Interviewer: How does the starting antibody Fv sit on its target, a heavy metal transporter from Anaerolineaceae, or possibly one domain of it?

Target: METKTYSIPNIHCMHCIKRIQEAVLAIEGVDFAEADLVSLSLTVDFEAPASDQIIRQTLEGIGYPATV

Starting design: VH: QVQLQESGPGLVKPSETLSLTCTVSGGSVSDYRYSWGWIRQPPGKGLEWIGSIDHRGSTKYNPSLKSRVTISVDTSKNQFSLKMNSMTAADTAVYYCARGKSARLRSGTIYEVSQLDYWGQGTLVTVSS VL: QSALTQPPSVSGAPGQRVAISCTGSSANIGAGGLVHWYQQLPRTAPKLLIYGNFHRRSGVPDRFSGSQSGTSASLVITGLQPEDEADYFCQSWDDSLDAAVFGTGTKVTVL

Designer: The structures and all effects on binding are computed by a predictive model, and none is measured. Numbering is sequential along each chain.

The heavy-chain CDR3 loop lies against a target helix. Its Ala103, Leu105, Tyr111 and Val113 cover target Gln21, Glu22, Leu25 and Ala26, while its Lys101 and Gln115 hydrogen-bond to the helix backbone. On a neighbouring strand, heavy-chain Tyr32 and Arg106 meet target Asp31 and Phe32. Light-chain Leu34 and Tyr51 rest on target Ala23 and Ala26, and light-chain Phe54 and His55 reach another helix around target Thr58.

Interviewer: What happens with heavy-chain A103P and Y111F plus light-chain H55N?

Designer: Predicted binding is far weaker. Heavy-chain Tyr111 loses the hydroxyl suited to bonding with target Gln21, proline constrains the loop beside target Leu25, and the light-chain histidine bonded to target Thr58 is replaced. The candidate cannot be placed reliably, so the cause stays open, and the starting design remains the current lead.

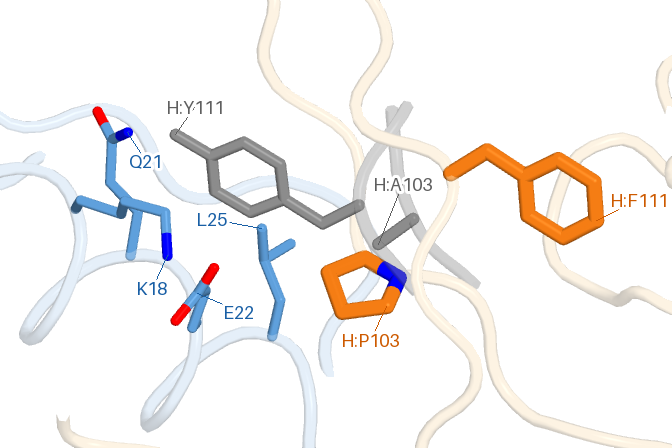
Heavy-chain Y111F and A103P are laid onto the earlier pose near target Lys18, Gln21, Glu22 and Leu25, with old side chains gray, new ones orange and target residues blue. Throughout, dashed lines are the polar contacts of just the one model drawn; only those that persist from model to model count as bonds in the text.

Interviewer: And heavy-chain A103G with Q115R?

Designer: That is a predicted gain, and it becomes the current lead. Glycine only grazes target Leu25, where alanine sat firmly, and arginine keeps glutamine's hydrogen bond to the backbone of target Ala26. Glycine may let the loop settle, and a positive charge may suit the exposed carbonyls at a helix end, but neither substitution is tested alone.

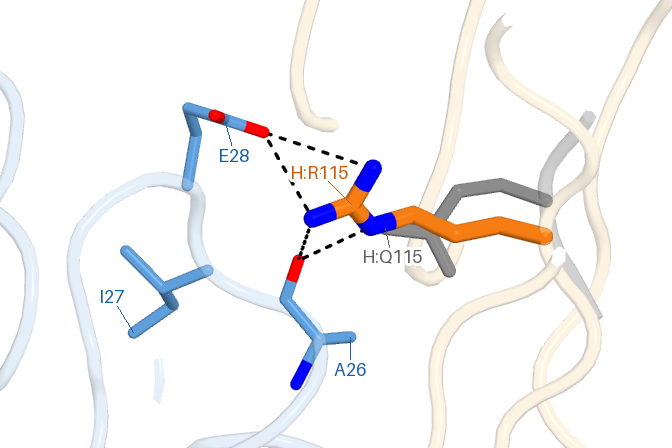
Heavy-chain Q115R is shown with target Ala26, Ile27 and Glu28.

Interviewer: How about heavy-chain K101T and light-chain A31D?

Designer: The candidate underperforms in silico and is dropped. Lysine's hydrogen bond to the backbone of target Leu25 gives way to a faint touch, plausibly because threonine is too short. Light-chain residue 31 stays peripheral, shifting from target Arg19 toward His15 and Lys18. Heavy-chain Leu105 gains contact with target Gln21, apparently without compensating.

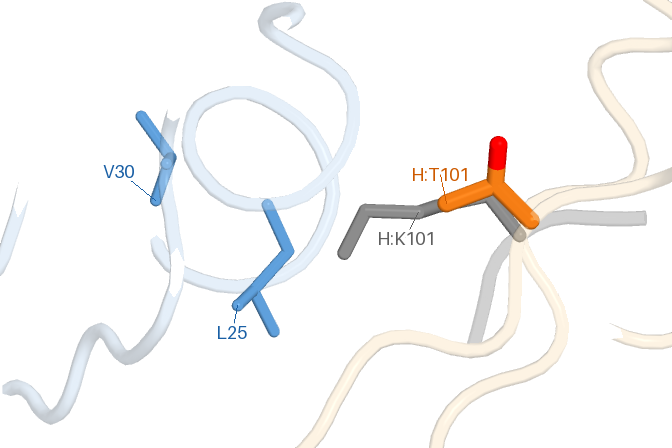
Heavy-chain K101T appears beside target Leu25 and Val30.

Interviewer: What of heavy-chain K101N with light-chain Y51R and F54I?

Designer: It is far inferior by the score, with no dependable pose. The same lysine goes, along with the light-chain rings lying on target Ala26, Thr58 and Gly61. Flat aromatic faces may cover those small residues well, though the effects cannot be separated.

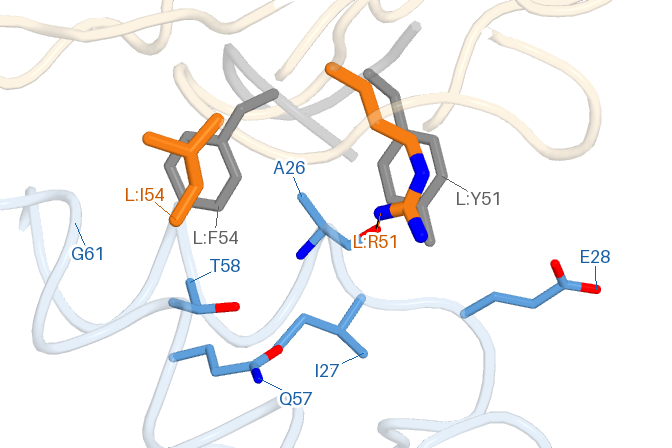
Light-chain Y51R and F54I are drawn near target Ala26, Glu28, Thr58 and Gly61.

Interviewer: Next come heavy-chain T109I and V113I with light-chain G33K.

Designer: Predicted binding is stronger, and all three join the current lead. Where glycine had no stable contact, light-chain Lys33 forms a salt bridge with target Glu22, despite the like charge of target Lys18 nearby. Heavy-chain Ile113 lies against target Glu22 and Ala26, where valine met Leu25 and Ala26, while heavy-chain residue 109 stays off the interface.

Elsewhere, heavy-chain Arg106 gains a salt bridge to target Asp45, and heavy-chain Leu105 meets target Gln21. Charge pairing is a plausible explanation, but the credit belongs to the set.

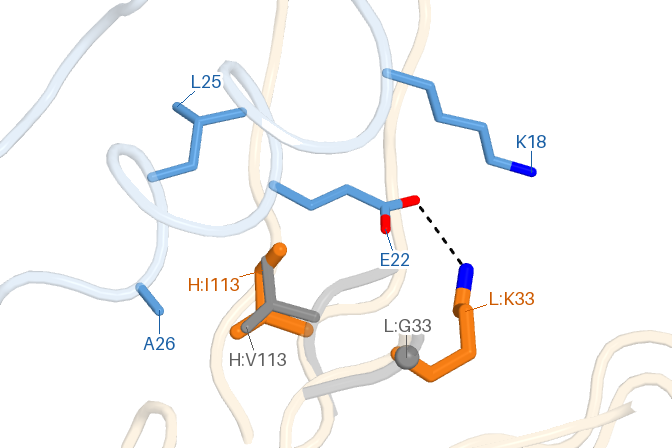
Heavy-chain V113I and light-chain G33K are shown with target Lys18, Glu22, Leu25 and Ala26.

Interviewer: What do heavy-chain D117E and light-chain F54W do?

Designer: They bring a large predicted loss, which the contacts explain poorly. Tryptophan covers target Thr58 and Gly61 as phenylalanine did, and neither acid at heavy-chain 117 engages the target steadily. Heavy-chain Arg115 and light-chain Tyr51 pick up target Glu28 while heavy-chain Leu105 leaves target Glu34, so the antibody may shift.

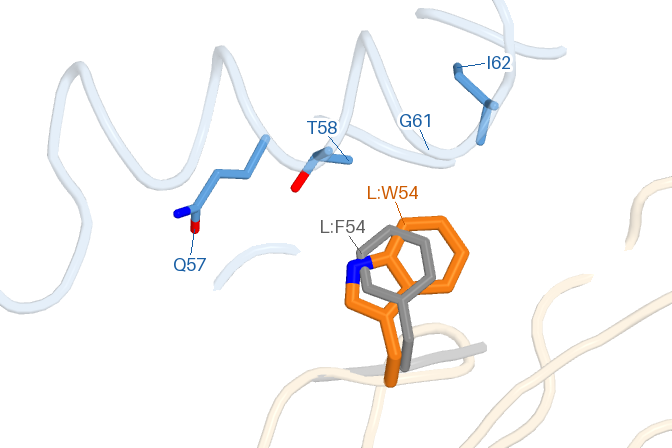
Light-chain F54W appears with target Gln57, Thr58, Gly61 and Ile62.

Interviewer: And heavy-chain L105Y with light-chain A31S?

Designer: The pair is predicted to be very harmful, and its placement is uncertain. In the current lead, the leucine fits against target Gln21 and Glu34, whereas the alanine merely brushes target His15. I suspect tyrosine is too bulky there, without ruling out the serine.

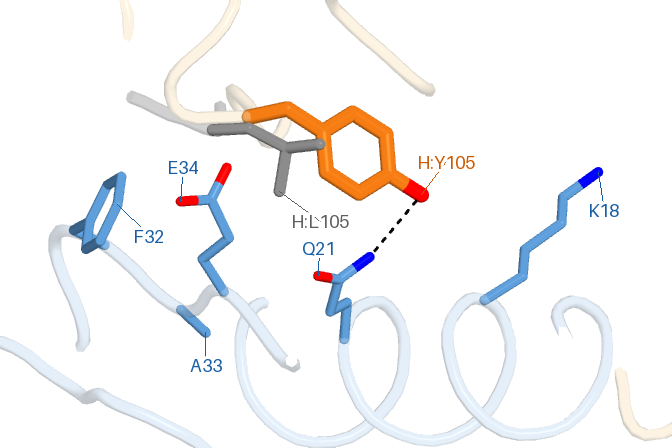
Heavy-chain L105Y is drawn among target Lys18, Gln21, Phe32, Ala33 and Glu34.

Interviewer: How do heavy-chain R104Y and I113K fare?

Designer: They underperform badly in silico, leaving no trustworthy pose. Heavy-chain Arg104 only skims target Leu25 and the strand from Asp31 to Ala33, but heavy-chain Ile113 sits directly on the helix. Lysine there may bury a charge against target Ala26, even with Glu22 close by.

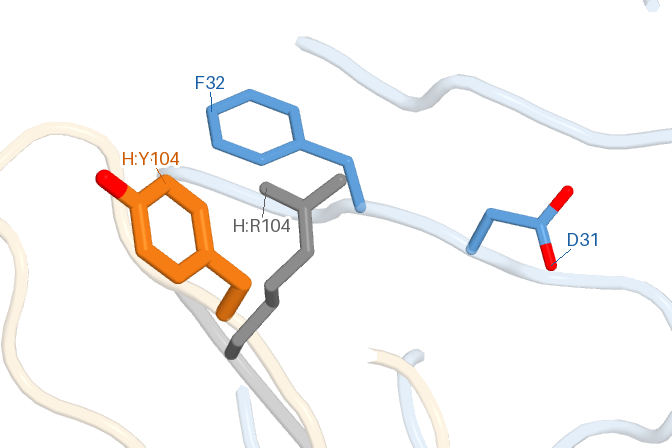
Heavy-chain R104Y is shown near target Asp31 and Phe32.

Interviewer: What about swapping neighbours, with heavy-chain Y32R and R33Y?

Designer: Predicted binding is much weaker. Heavy-chain Tyr32 rests on target Asp31 and hydrogen-bonds to it, while its replacement hardly reaches target Phe32. The new tyrosine, replacing a loosely engaged arginine, touches target Asp31 without restoring the bond, and heavy-chain Leu105 loses target Glu34. Hydrogen bonds are directional, so the tyrosine's exact position probably matters.

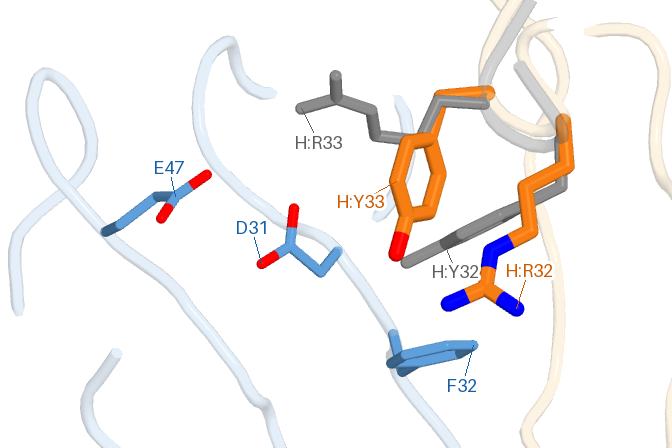
Heavy-chain Y32R and R33Y appear with target Asp31, Phe32 and Glu47.

Interviewer: And heavy-chain G103R with light-chain G32S?

Designer: The predicted loss is large, and no convincing pose emerges. The heavy-chain glycine lightly touches target Leu25, and the light-chain one target Arg19. Either may provide clearance or a backbone shape that a side chain disturbs.

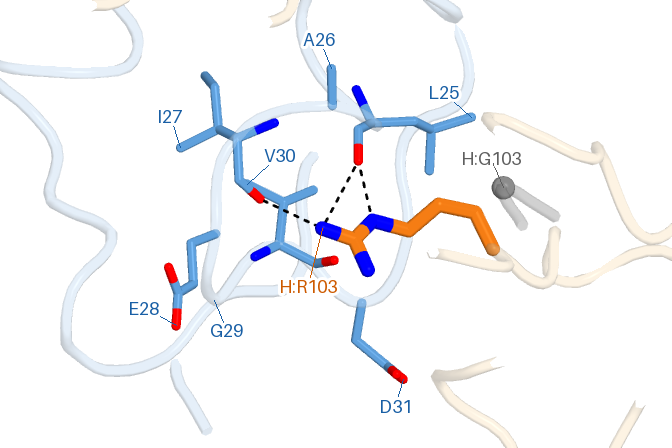
Heavy-chain G103R is drawn beside the target stretch from Leu25 to Asp31.

Interviewer: What comes of heavy-chain G103L and L105M?

Designer: This candidate is markedly inferior by the score. Both new side chains gain packing against target Leu25, and methionine retains the old contacts with target Gln21 and Glu34. However, heavy-chain Ile113 loses target Glu22. Added bulk may displace another part of the loop, so extra local contact need not help.

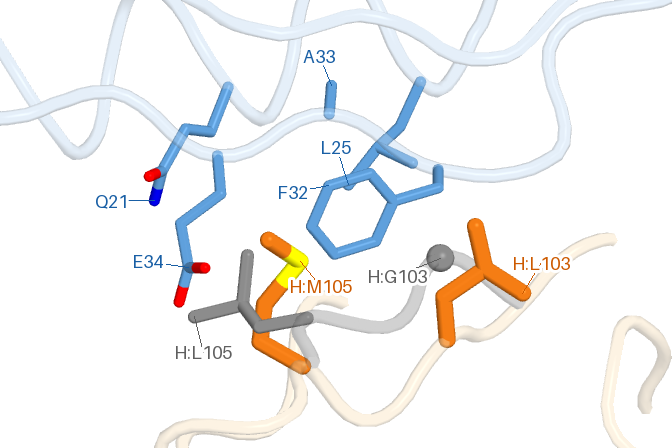
Heavy-chain G103L and L105M are shown with target Gln21, Leu25, Phe32, Ala33 and Glu34.

Interviewer: How about heavy-chain K60N and light-chain A31G?

Designer: The candidate outperforms the current lead in silico and replaces it. Heavy-chain residue 60 has no lasting target contact either way, and the light-chain glycine skims target Arg19 as well as the His15 that alanine brushed. Heavy-chain Arg106 takes over from Leu105 in packing against target Glu34. The direct contacts explain little, so the effect may be indirect.

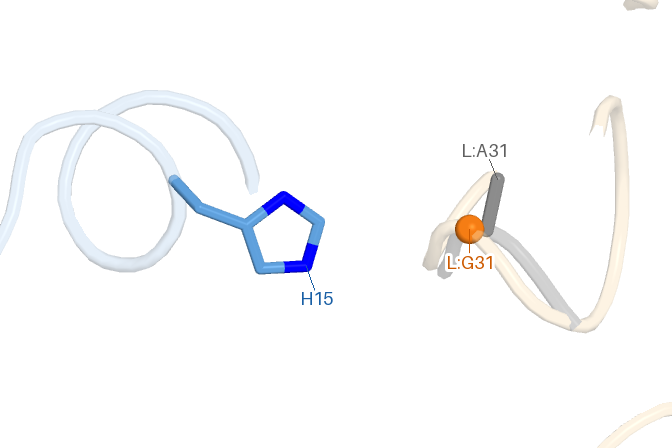
Light-chain A31G appears beside target His15.

Interviewer: What about heavy-chain I110P and D117G with light-chain R57F?

Designer: They are predicted to be harmful and are not kept. None of the original residues holds the target steadily, and among the replacements only phenylalanine grazes it, at Glu28. Heavy-chain Tyr32 and Arg33 gain packing on target Asp31, and that arginine pairs with target Glu47. Yet light-chain Asp95 loses its salt bridge to target Lys18, perhaps because a reshaped loop tilts the antibody.

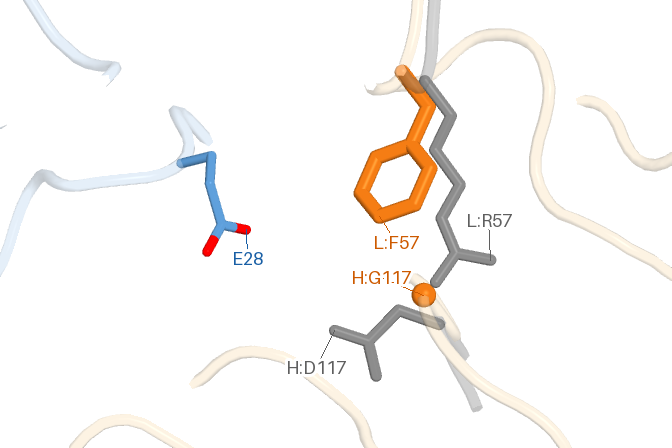
Light-chain R57F and heavy-chain D117G are drawn with target Glu28.

Interviewer: And heavy-chain Y32S with I113M?

Designer: Predicted binding is far weaker, and the new contacts cannot be read reliably. Serine probably cannot match tyrosine's reach to target Asp31 and Phe32. Flexible methionine may also fit target Glu22, Leu25 and Ala26 less well than branched isoleucine.

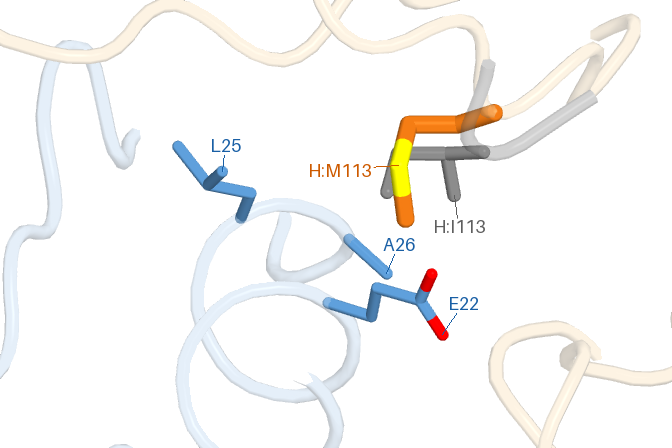
Heavy-chain I113M is shown near target Glu22, Leu25 and Ala26.

Interviewer: What happens with heavy-chain S102L and Y111I?

Designer: The pair is predicted to be harmless but brings no clear gain, so the current lead stays. Heavy-chain residue 102 remains off the interface, while isoleucine keeps tyrosine's contact with target Glu22 and adds Leu25. Heavy-chain Arg106 loses its packing on target Glu34, but light-chain Lys33 no longer crowds target Lys18. These effects may cancel, and a ring at heavy-chain 111 seems dispensable here.

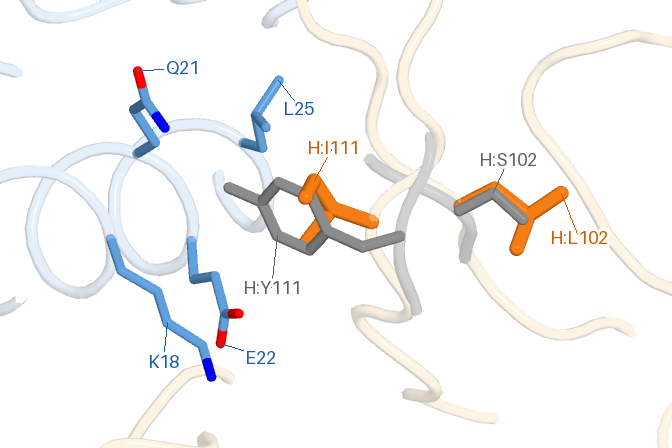
Heavy-chain Y111I and S102L appear with target Lys18, Gln21, Glu22 and Leu25.

Interviewer: Which design comes out best overall?

Designer: The one carrying heavy-chain K60N, A103G, T109I, V113I and Q115R with light-chain A31G and G33K. Its predicted binding is far stronger than the starting design's, though confidence in the modelled interface is moderate.

Final design: VH: QVQLQESGPGLVKPSETLSLTCTVSGGSVSDYRYSWGWIRQPPGKGLEWIGSIDHRGSTNYNPSLKSRVTISVDTSKNQFSLKMNSMTAADTAVYYCARGKSGRLRSGIIYEISRLDYWGQGTLVTVSS VL: QSALTQPPSVSGAPGQRVAISCTGSSANIGGGKLVHWYQQLPRTAPKLLIYGNFHRRSGVPDRFSGSQSGTSASLVITGLQPEDEADYFCQSWDDSLDAAVFGTGTKVTVL

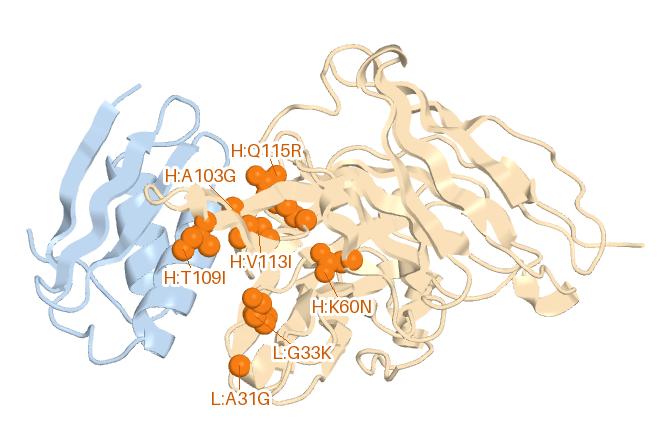
The whole final complex shows the target in pale blue and the binder in pale orange, with side chains that differ from the start as orange spheres.

Interviewer: So what does this target want from a binder?

Designer: The predictions favor compact nonpolar side chains along the target helix from Gln21 to Ala26, supplied by heavy-chain Leu105 and Ile113 and light-chain Leu34, with tyrosine or isoleucine at heavy-chain 111. Around that patch they favor complementary charges: light-chain Lys33 for target Glu22, light-chain Asp95 for target Lys18, and heavy-chain Arg106 for target Asp45.

They also favor well-placed hydrogen bonds, from heavy-chain Tyr32 to target Asp31, heavy-chain Arg106 and Ser107 to target Glu34, and heavy-chain Arg115 to the backbone of target Ala26. Light-chain Phe54 and His55 supply a ring and a hydrogen bond at target Thr58. Heavy-chain Lys101 looks worth keeping, although its early bond is not among the final contacts.

Glycine is favored at heavy-chain 103 and light-chain 31. The things to avoid appear to be bulk or rigidity at heavy-chain 103, long flexible side chains at heavy-chain 113, and replacing heavy-chain Tyr32, heavy-chain Leu105 or light-chain Phe54. Every candidate combines substitutions, so each preference for a single position remains an inference.